# Exploring a nanobody against an actinomycete plasmid stabilization protein

The starting design is a 122-residue nanobody (VHH) with no reliably defined position on its target, a plasmid stabilization protein from Actinomycetes. All structures and effects on binding here are estimates from computation, not measurements.

Target: MTVRLTDLAVRDLTEARDHYRAIGEGLESQLLDQLDRVVDRLITFPKGAPPVDGFPGVRRARMRQFPYGVFYRLDGDDILILRVVHTRRDAPELG

Starting nanobody: QVQLQESGGGLVQAGGSLRLSCAASGTIHKFQAMGWYRQAPGKEREFVATINSGGSTNYADSVKGRFTISRDNAKNTVYLQMNSLKPEDTAVYYCAVLWLLASGNGPAVLYWGQGTQVTVSS

Predicted complex (target, then binder):
Amino acid sequence: MTVRLTDLAVRDLTEARDHYRAIGEGLESQLLDQLDRVVDRLITFPKGAPPVDGFPGVRRARMRQFPYGVFYRLDGDDILILRVVHTRRDAPELG
Amino acid sequence: QVQLQESGGGLVQAGGSLRLSCAASGTIHKFQAMGWYRQAPGKEREFVATINSGGSTNYADSVKGRFTISRDNAKNTVYLQMNSLKPEDTAVYYCAVLWLLASGNGPAVLYWGQGTQVTVSS
Repeated sequence: MTVRLTDLAVRDLTEARDHYRAIGEGLESQLLDQLDRVVDRLITFPKGAPPVDGFPGVRRARMRQFPYGVFYRLDGDDILILRVVHTRRDAPELG
Repeated sequence: QVQLQESGGGLVQAGGSLRLSCAASGTIHKFQAMGWYRQAPGKEREFVATINSGGSTNYADSVKGRFTISRDNAKNTVYLQMNSLKPEDTAVYYCAVLWLLASGNGPAVLYWGQGTQVTVSS
């Protein structure tokens, strides 16, 4: 099972990384480590996160230590991360 | 946060070979790849090769068949074997960490190394 990111997910992650890099020492690294832990959970339990109402096939997994939801879809044996969105933002465009 | 240290550059005659190494300090995650870029004087930095954590590789057309990227996961190190070198391969070679994009439309570089000079004499 392979994990890949859309262009929008990369932009989301770059924005989050830059935000935490500016806030404090070590937070960028912690953010990326927590994304890796989400990826581990999704590889083990691909359907473990709740579906997103109104977006068939899309599920949302949460990061534990950061206020972000990881929106993803299953494409055969692959996990496609669509967006990584701050939990207090309006509904994201899923691309 | 990840530091990349290149080594193995130098001066070599055309037709010769060099092997570049890049050691990474820090974690390279499952959603990331490692690779090589190069920049000749007066030119833009260009893609050379990538390898993901599963061992899948991708190469620029200009180096296919001559260069081979490989990875030692235990040492957190990526290598570039450069054979049949040409004067146009002369450049500073940069190690990079990249996001794994579904689109395949080129890599989004997250971290750059400091670079190592490769000079190929005619």

Residues are numbered sequentially along each chain, not by an antibody scheme. Every substitution is in the nanobody, and each candidate is built on and compared with the incumbent, the best design so far.

## 1. S103A+A108T

How would you describe the impact of S103A+A108T on binding?

Prediction: Negligible, most likely. CDR3 loses a hydroxyl at position 103 and gains one at 108, and the nanobody's placement stays uncertain.

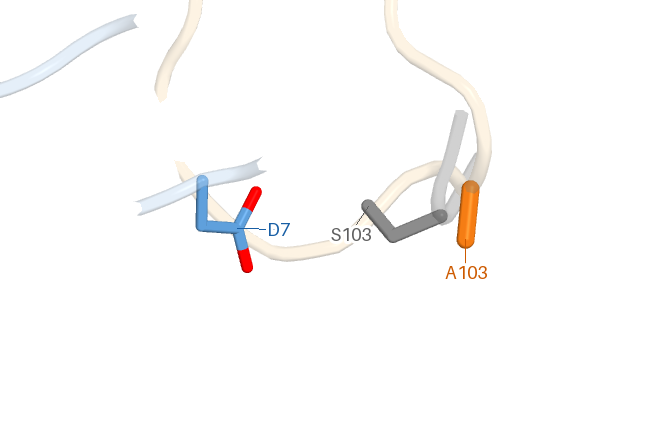
S103A beside target Asp7, with the old side chain gray, the new one orange and target residues blue. Dashes in these pictures mark polar contacts in a single prediction; the description keeps to bonds found in a majority of the models.

## 2. K30N

If we make K30N, do we lose affinity?

Prediction: No, affinity is about the same. Removing this positive charge from CDR1 does not settle the binding position.

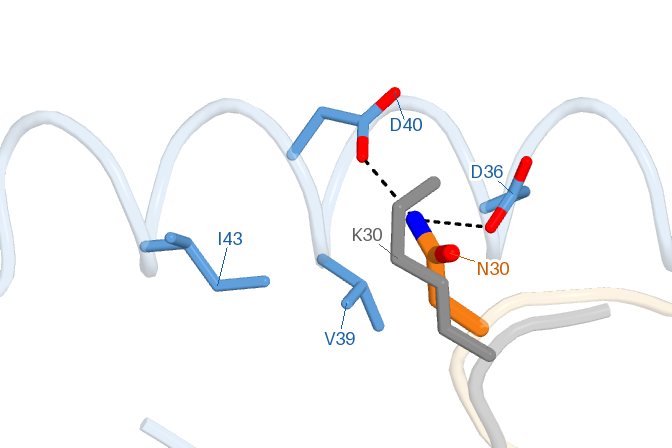
K30N with target Asp36, Val39 and Asp40.

## 3. F31Y+L101S

Is F31Y+L101S expected to be affinity-enhancing or affinity-reducing?

Prediction: Neither, although a defined pose appears. In CDR1, Tyr31 rests against target Val3, Leu35, Asp36 and Val39, and hydrogen-bonds to Asp36 and the Leu32 backbone. In CDR3, Ser101 hydrogen-bonds to target Asp7. These contacts bring no clear advantage, so the starting design stays.

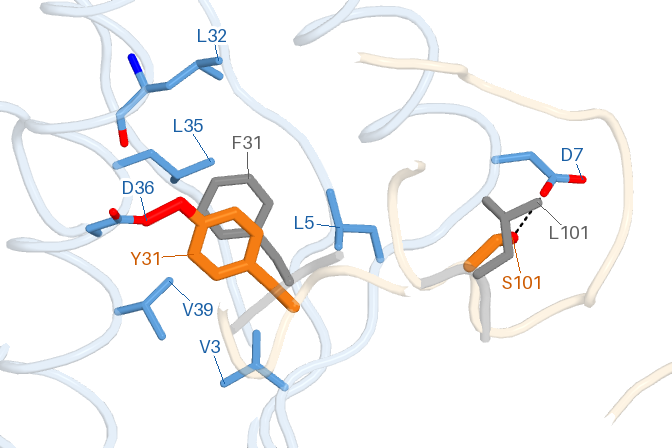
F31Y+L101S with target Val3, Asp7, Leu32, Leu35, Asp36 and Val39.

## 4. L101V+S103T

Is the L101V+S103T variant worse at binding the target than the incumbent?

Prediction: No, it is roughly equivalent. Val101 only grazes target Arg4, Leu5, Asp7 and Val10, and Thr103 brushes Asp7. These short, branched side chains may bury too little surface to matter.

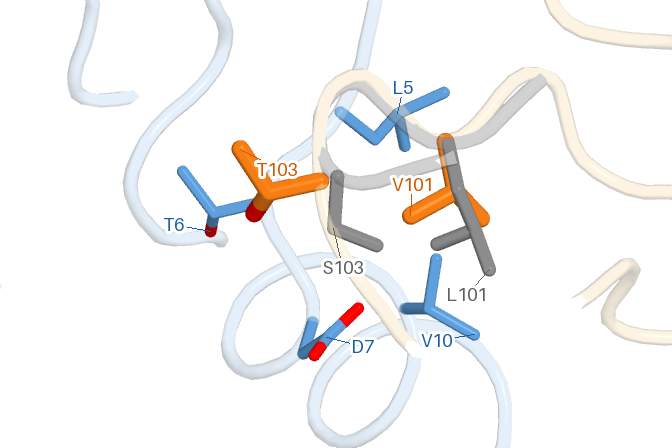
L101V+S103T with target Leu5, Asp7 and Val10.

## 5. L101I+S103R

Does the L101I+S103R variant enhance binding to the target?

Prediction: No, binding is essentially unaltered. CDR3 gains a positive charge and a differently branched hydrophobic side chain, but no dependable pose.

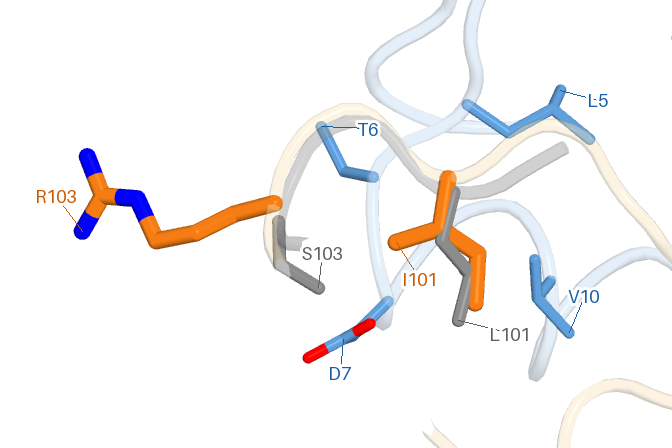
L101I+S103R with target Leu5, Asp7 and Val10.

## 6. N52Y+W99S

What impact does N52Y+W99S have on binding?

Prediction: Negative, most likely. CDR2 gains an aromatic ring while CDR3 loses its largest. With the pose unresolved, neither substitution can be singled out.

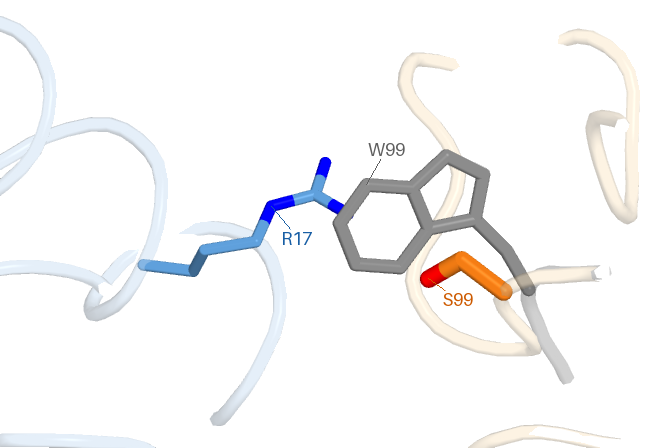
W99S near target Arg17, with the old binder laid onto the new pose.

## 7. F31G+L101I

If we make F31G+L101I, do we lose affinity?

Prediction: Yes, affinity falls. There are no reliable contacts to consult. Ile101 is tolerated in candidate 5, so suspicion rests on Gly31, which removes a hydrophobic side chain and may loosen CDR1.

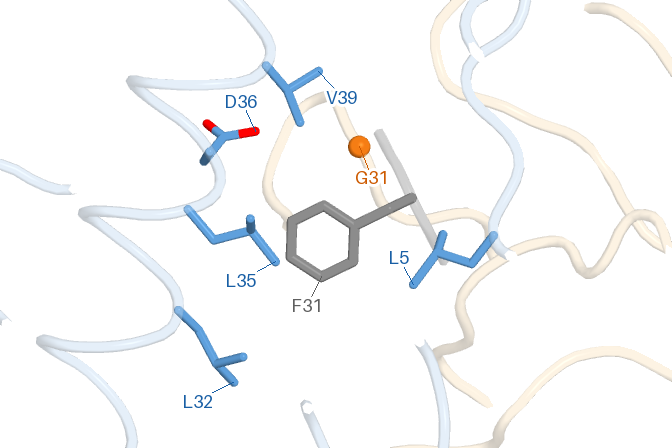
F31G with target Leu5, Leu32, Leu35 and Val39.

## 8. H29R+F31I

Should we expect H29R+F31I to raise or lower affinity?

Prediction: Neither. CDR1 gains a positive charge and keeps a hydrophobic residue at 31, yet the nanobody still finds no definite seat.

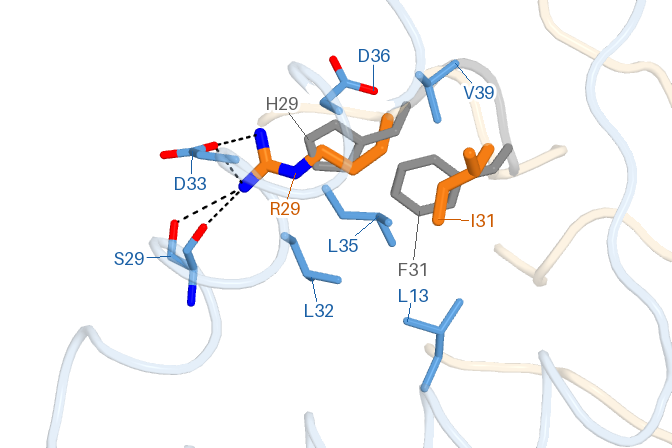
H29R+F31I with target Leu32, Asp33, Leu35 and Asp36.

## 9. F31Q+Y111L

Does F31Q+Y111L bind the target less well than the incumbent?

Prediction: Yes, it is worse. Position 31 turns polar and the end of CDR3 loses an aromatic ring. Either could be responsible, and the pose is too uncertain to say which.

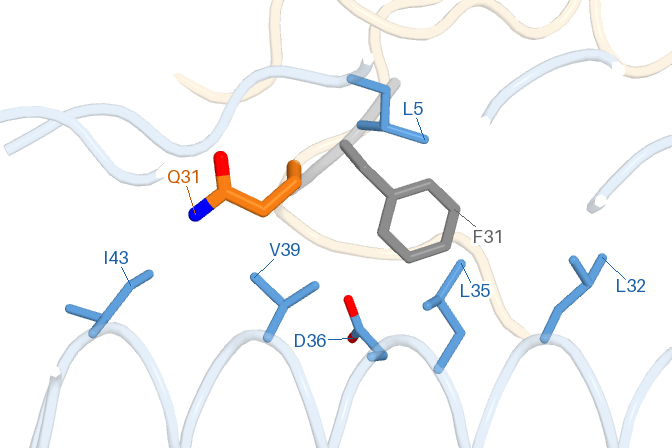
F31Q with target Leu5, Leu32, Leu35 and Val39.

## 10. F31G+S103T

Does the F31G+S103T variant enhance binding?

Prediction: No, it reduces binding. The pose is again undefined. Thr103 is tolerated in candidate 4, so this second setback with Gly31 suggests that the position needs a side chain.

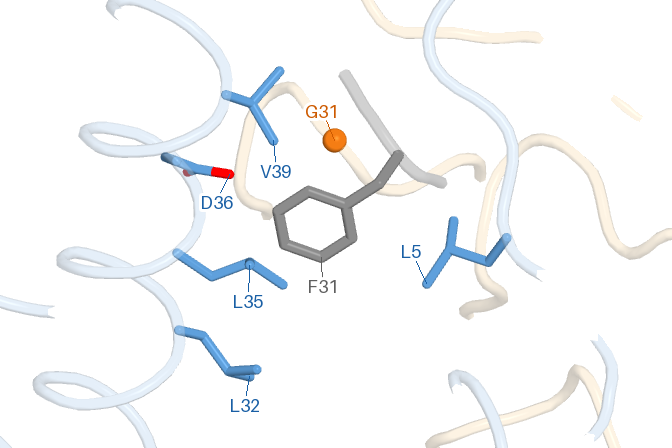
F31G with target Leu32, Leu35, Asp36 and Val39.

## 11. K30H

How would you describe the impact of K30H on binding?

Prediction: Negative, most likely. No trustworthy contacts explain it. Asparagine is tolerated here, so the shape of the histidine ring may matter more than the lost charge.

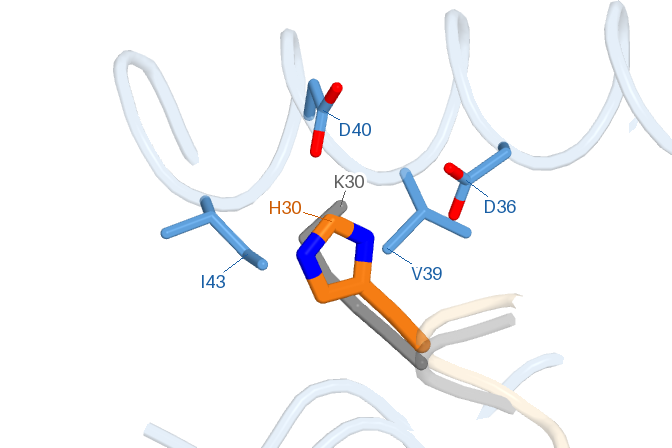
K30H with target Asp36, Val39 and Asp40.

## 12. L101F

If we make L101F, do we lose affinity?

Prediction: Yes, affinity falls. A rigid ring may suit this CDR3 position less well than an aliphatic chain, though no settled pose supports that inference.

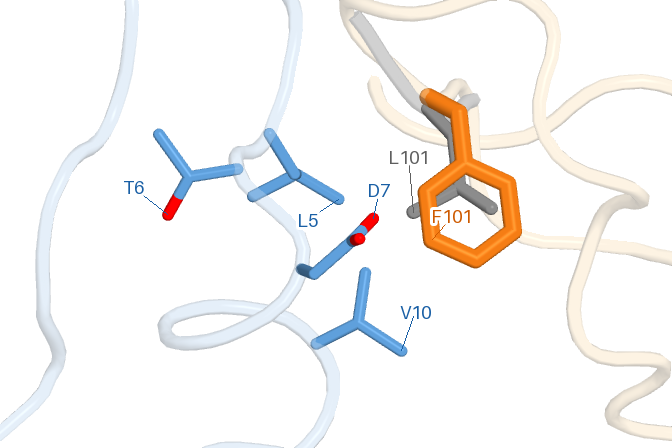
L101F with target Leu5, Thr6, Asp7 and Val10.

## 13. L101I+A108V

Is L101I+A108V expected to be affinity-enhancing or affinity-reducing?

Prediction: Neither. Ile101 leans on target Val10, while Val108 makes no lasting contact. That small hydrophobic patch appears insufficient, and the starting design remains the incumbent.

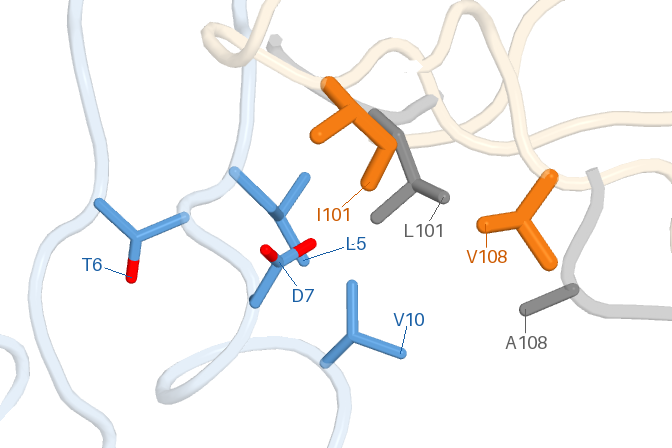
L101I+A108V with target Leu5, Asp7 and Val10.

## 14. F31L

Is the F31L variant worse at binding the target than the incumbent?

Prediction: No, it is far better. The nanobody now has a defined pose, with Leu31 nestled among target Val3, Leu5, Leu35, Val39 and Ile81, a hydrophobic pocket between strands and helix.

Shape seems to matter as well as hydrophobicity. Leucine may fit where flat phenylalanine, or isoleucine with its branch nearer the backbone, does not, although isoleucine is tested only alongside H29R. F31L is carried forward.

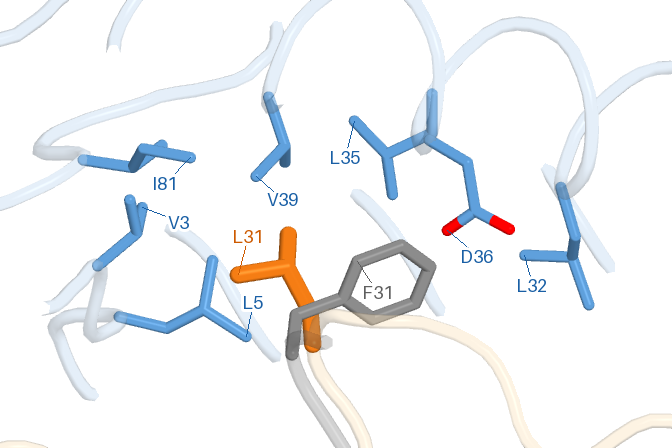
F31L with target Val3, Leu5, Leu35, Val39 and Ile81.

## 15. H29Y+L101M

Does the H29Y+L101M variant enhance binding to the target?

Prediction: Yes, it enhances binding greatly. Tyr29 lies against target Leu32, Asp33 and Asp36 as His29 does, but gives up the hydrogen bond to Asp36. Leu101 touches target Thr6 and Asp7 and makes a backbone hydrogen bond to Arg4, whereas Met101 packs against Leu5, Asp7 and Val10.

A broader ring on the helix and a flexible chain reaching hydrophobic residues could both help, and their shares cannot be separated. The gain comes even though nanobody Ala102 loses contact with target Arg4 and nanobody Lys30 nears the like-charged target Arg37. Both substitutions are kept.

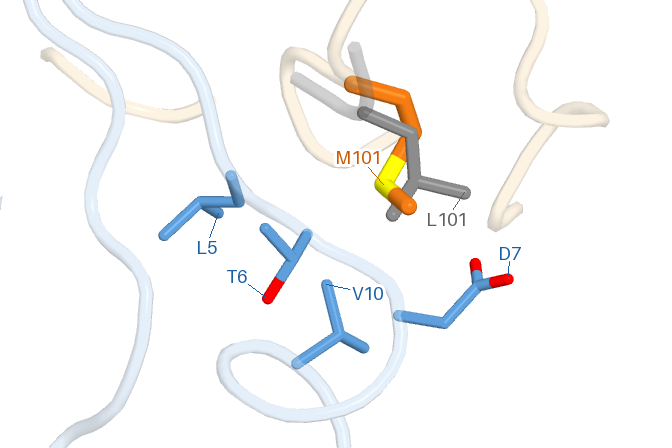
L101M with target Leu5, Thr6, Asp7 and Val10.

## 16. Y29G+L110I

What impact does Y29G+L110I have on binding?

Prediction: Strongly negative, most likely. Gly29 merely skims target Asp36, abandoning the tyrosine's packing along the helix, and nanobody Met101 loses target Leu5.

There are gains too. In CDR3, Ile110 sits more firmly than leucine against target Arg17. Nanobody Gln1 makes a backbone hydrogen bond to target Ser29, while nanobody Lys30 leaves target Arg37, forms a salt bridge with Asp36 and touches Val39. The lost ring plausibly outweighs all this, although Y29G is not tested alone. The incumbent stands.

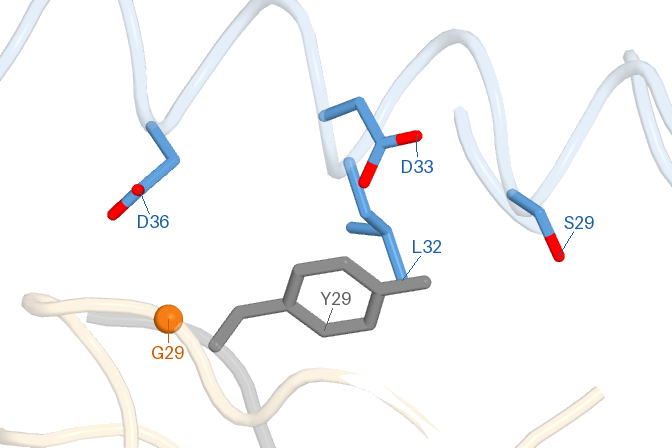
Y29G with target Ser29, Leu32, Asp33 and Asp36.

## 17. A108V

If we make A108V, do we lose affinity?

Prediction: No, we gain it. Ala108 just brushes target Val10, and Val108 lightly touches both Asp7 and Val10, which hardly explains the gain. Valine may steady CDR3, a benefit that could depend on the surrounding design, since candidate 13 includes it without improving. A108V joins the incumbent.

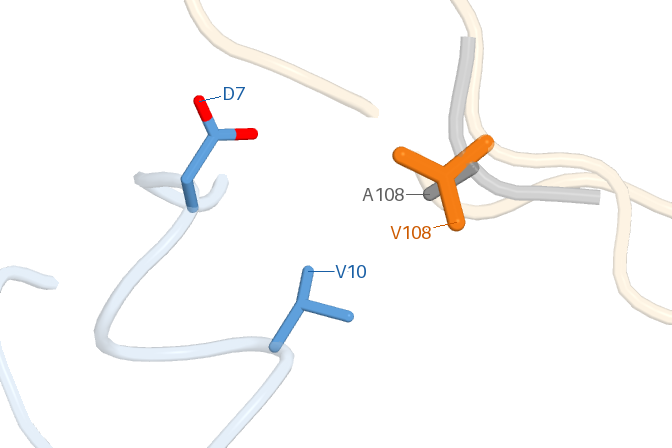
A108V with target Asp7 and Val10.

## 18. L100M+L110D

Is L100M+L110D expected to be affinity-enhancing or affinity-reducing?

Prediction: Enhancing. In CDR3, Met100 keeps the leucine's backbone-to-backbone hydrogen bond with target Leu5. Asp110 replaces a glancing contact with target Arg17 by a salt bridge. Elsewhere, nanobody Gln1 comes to rest on target Arg21, and nanobody Trp99 loses target Leu13.

The new charge pairing is the most visible explanation, but a contribution from Met100 cannot be excluded. Both substitutions are kept.

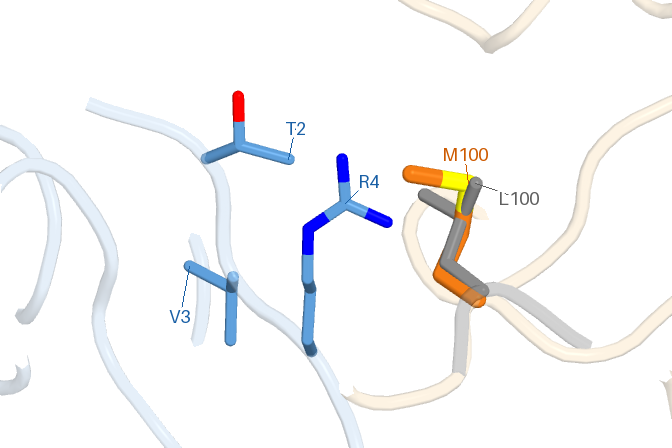
L100M with target Thr2, Val3 and Arg4.

## The best design and what the target wants

Candidate 18 is the best overall, carrying H29Y+F31L+L100M+L101M+A108V+L110D. It has a well-defined modelled interface and is predicted to bind far better than the start.

Final nanobody: QVQLQESGGGLVQAGGSLRLSCAASGTIYKLQAMGWYRQAPGKEREFVATINSGGSTNYADSVKGRFTISRDNAKNTVYLQMNSLKPEDTAVYYCAVLWMMASGNGPVVDYWGQGTQVTVSS

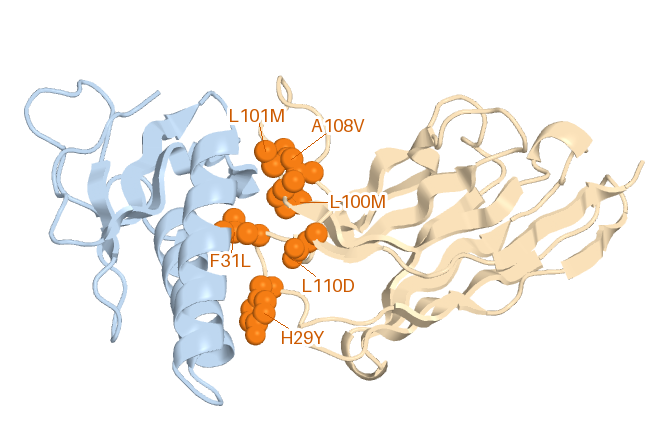
The final complex, with the target pale blue, the binder pale orange and side chains that differ from the start as orange spheres.

In CDR1, the predictions most clearly favor leucine at 31, filling the pocket of target Val3, Leu5, Leu35, Val39 and Ile81. They also support tyrosine at 29, lying over target Leu32, Asp33 and Asp36. Between them, Lys30 forms a salt bridge with target Asp40 and a backbone hydrogen bond to Asp36.

In CDR3, the favored design runs along the target's first strand. Met100 and Ala102 make backbone hydrogen bonds with target Leu5, and Met101 makes one with Arg4. Hydrophobic side chains at 99 and 101, tryptophan and methionine, together cover target Leu5 and Val10, with valine preferred to alanine at nearby 108. Polar partners complete the interface: nanobody Asn105 hydrogen-bonds to target Asp7, and Asp110 pairs with target Arg17.

The predictions disfavor histidine at 30 and phenylalanine at 101, both tested on the starting design. From paired substitutions, and so less certainly, they also warn against glycine at 29, glycine or glutamine at 31, and serine at 99. Overall, they favor a well-shaped hydrophobic anchor in the pocket, backbone pairing along the strand and complementary charges at the edges.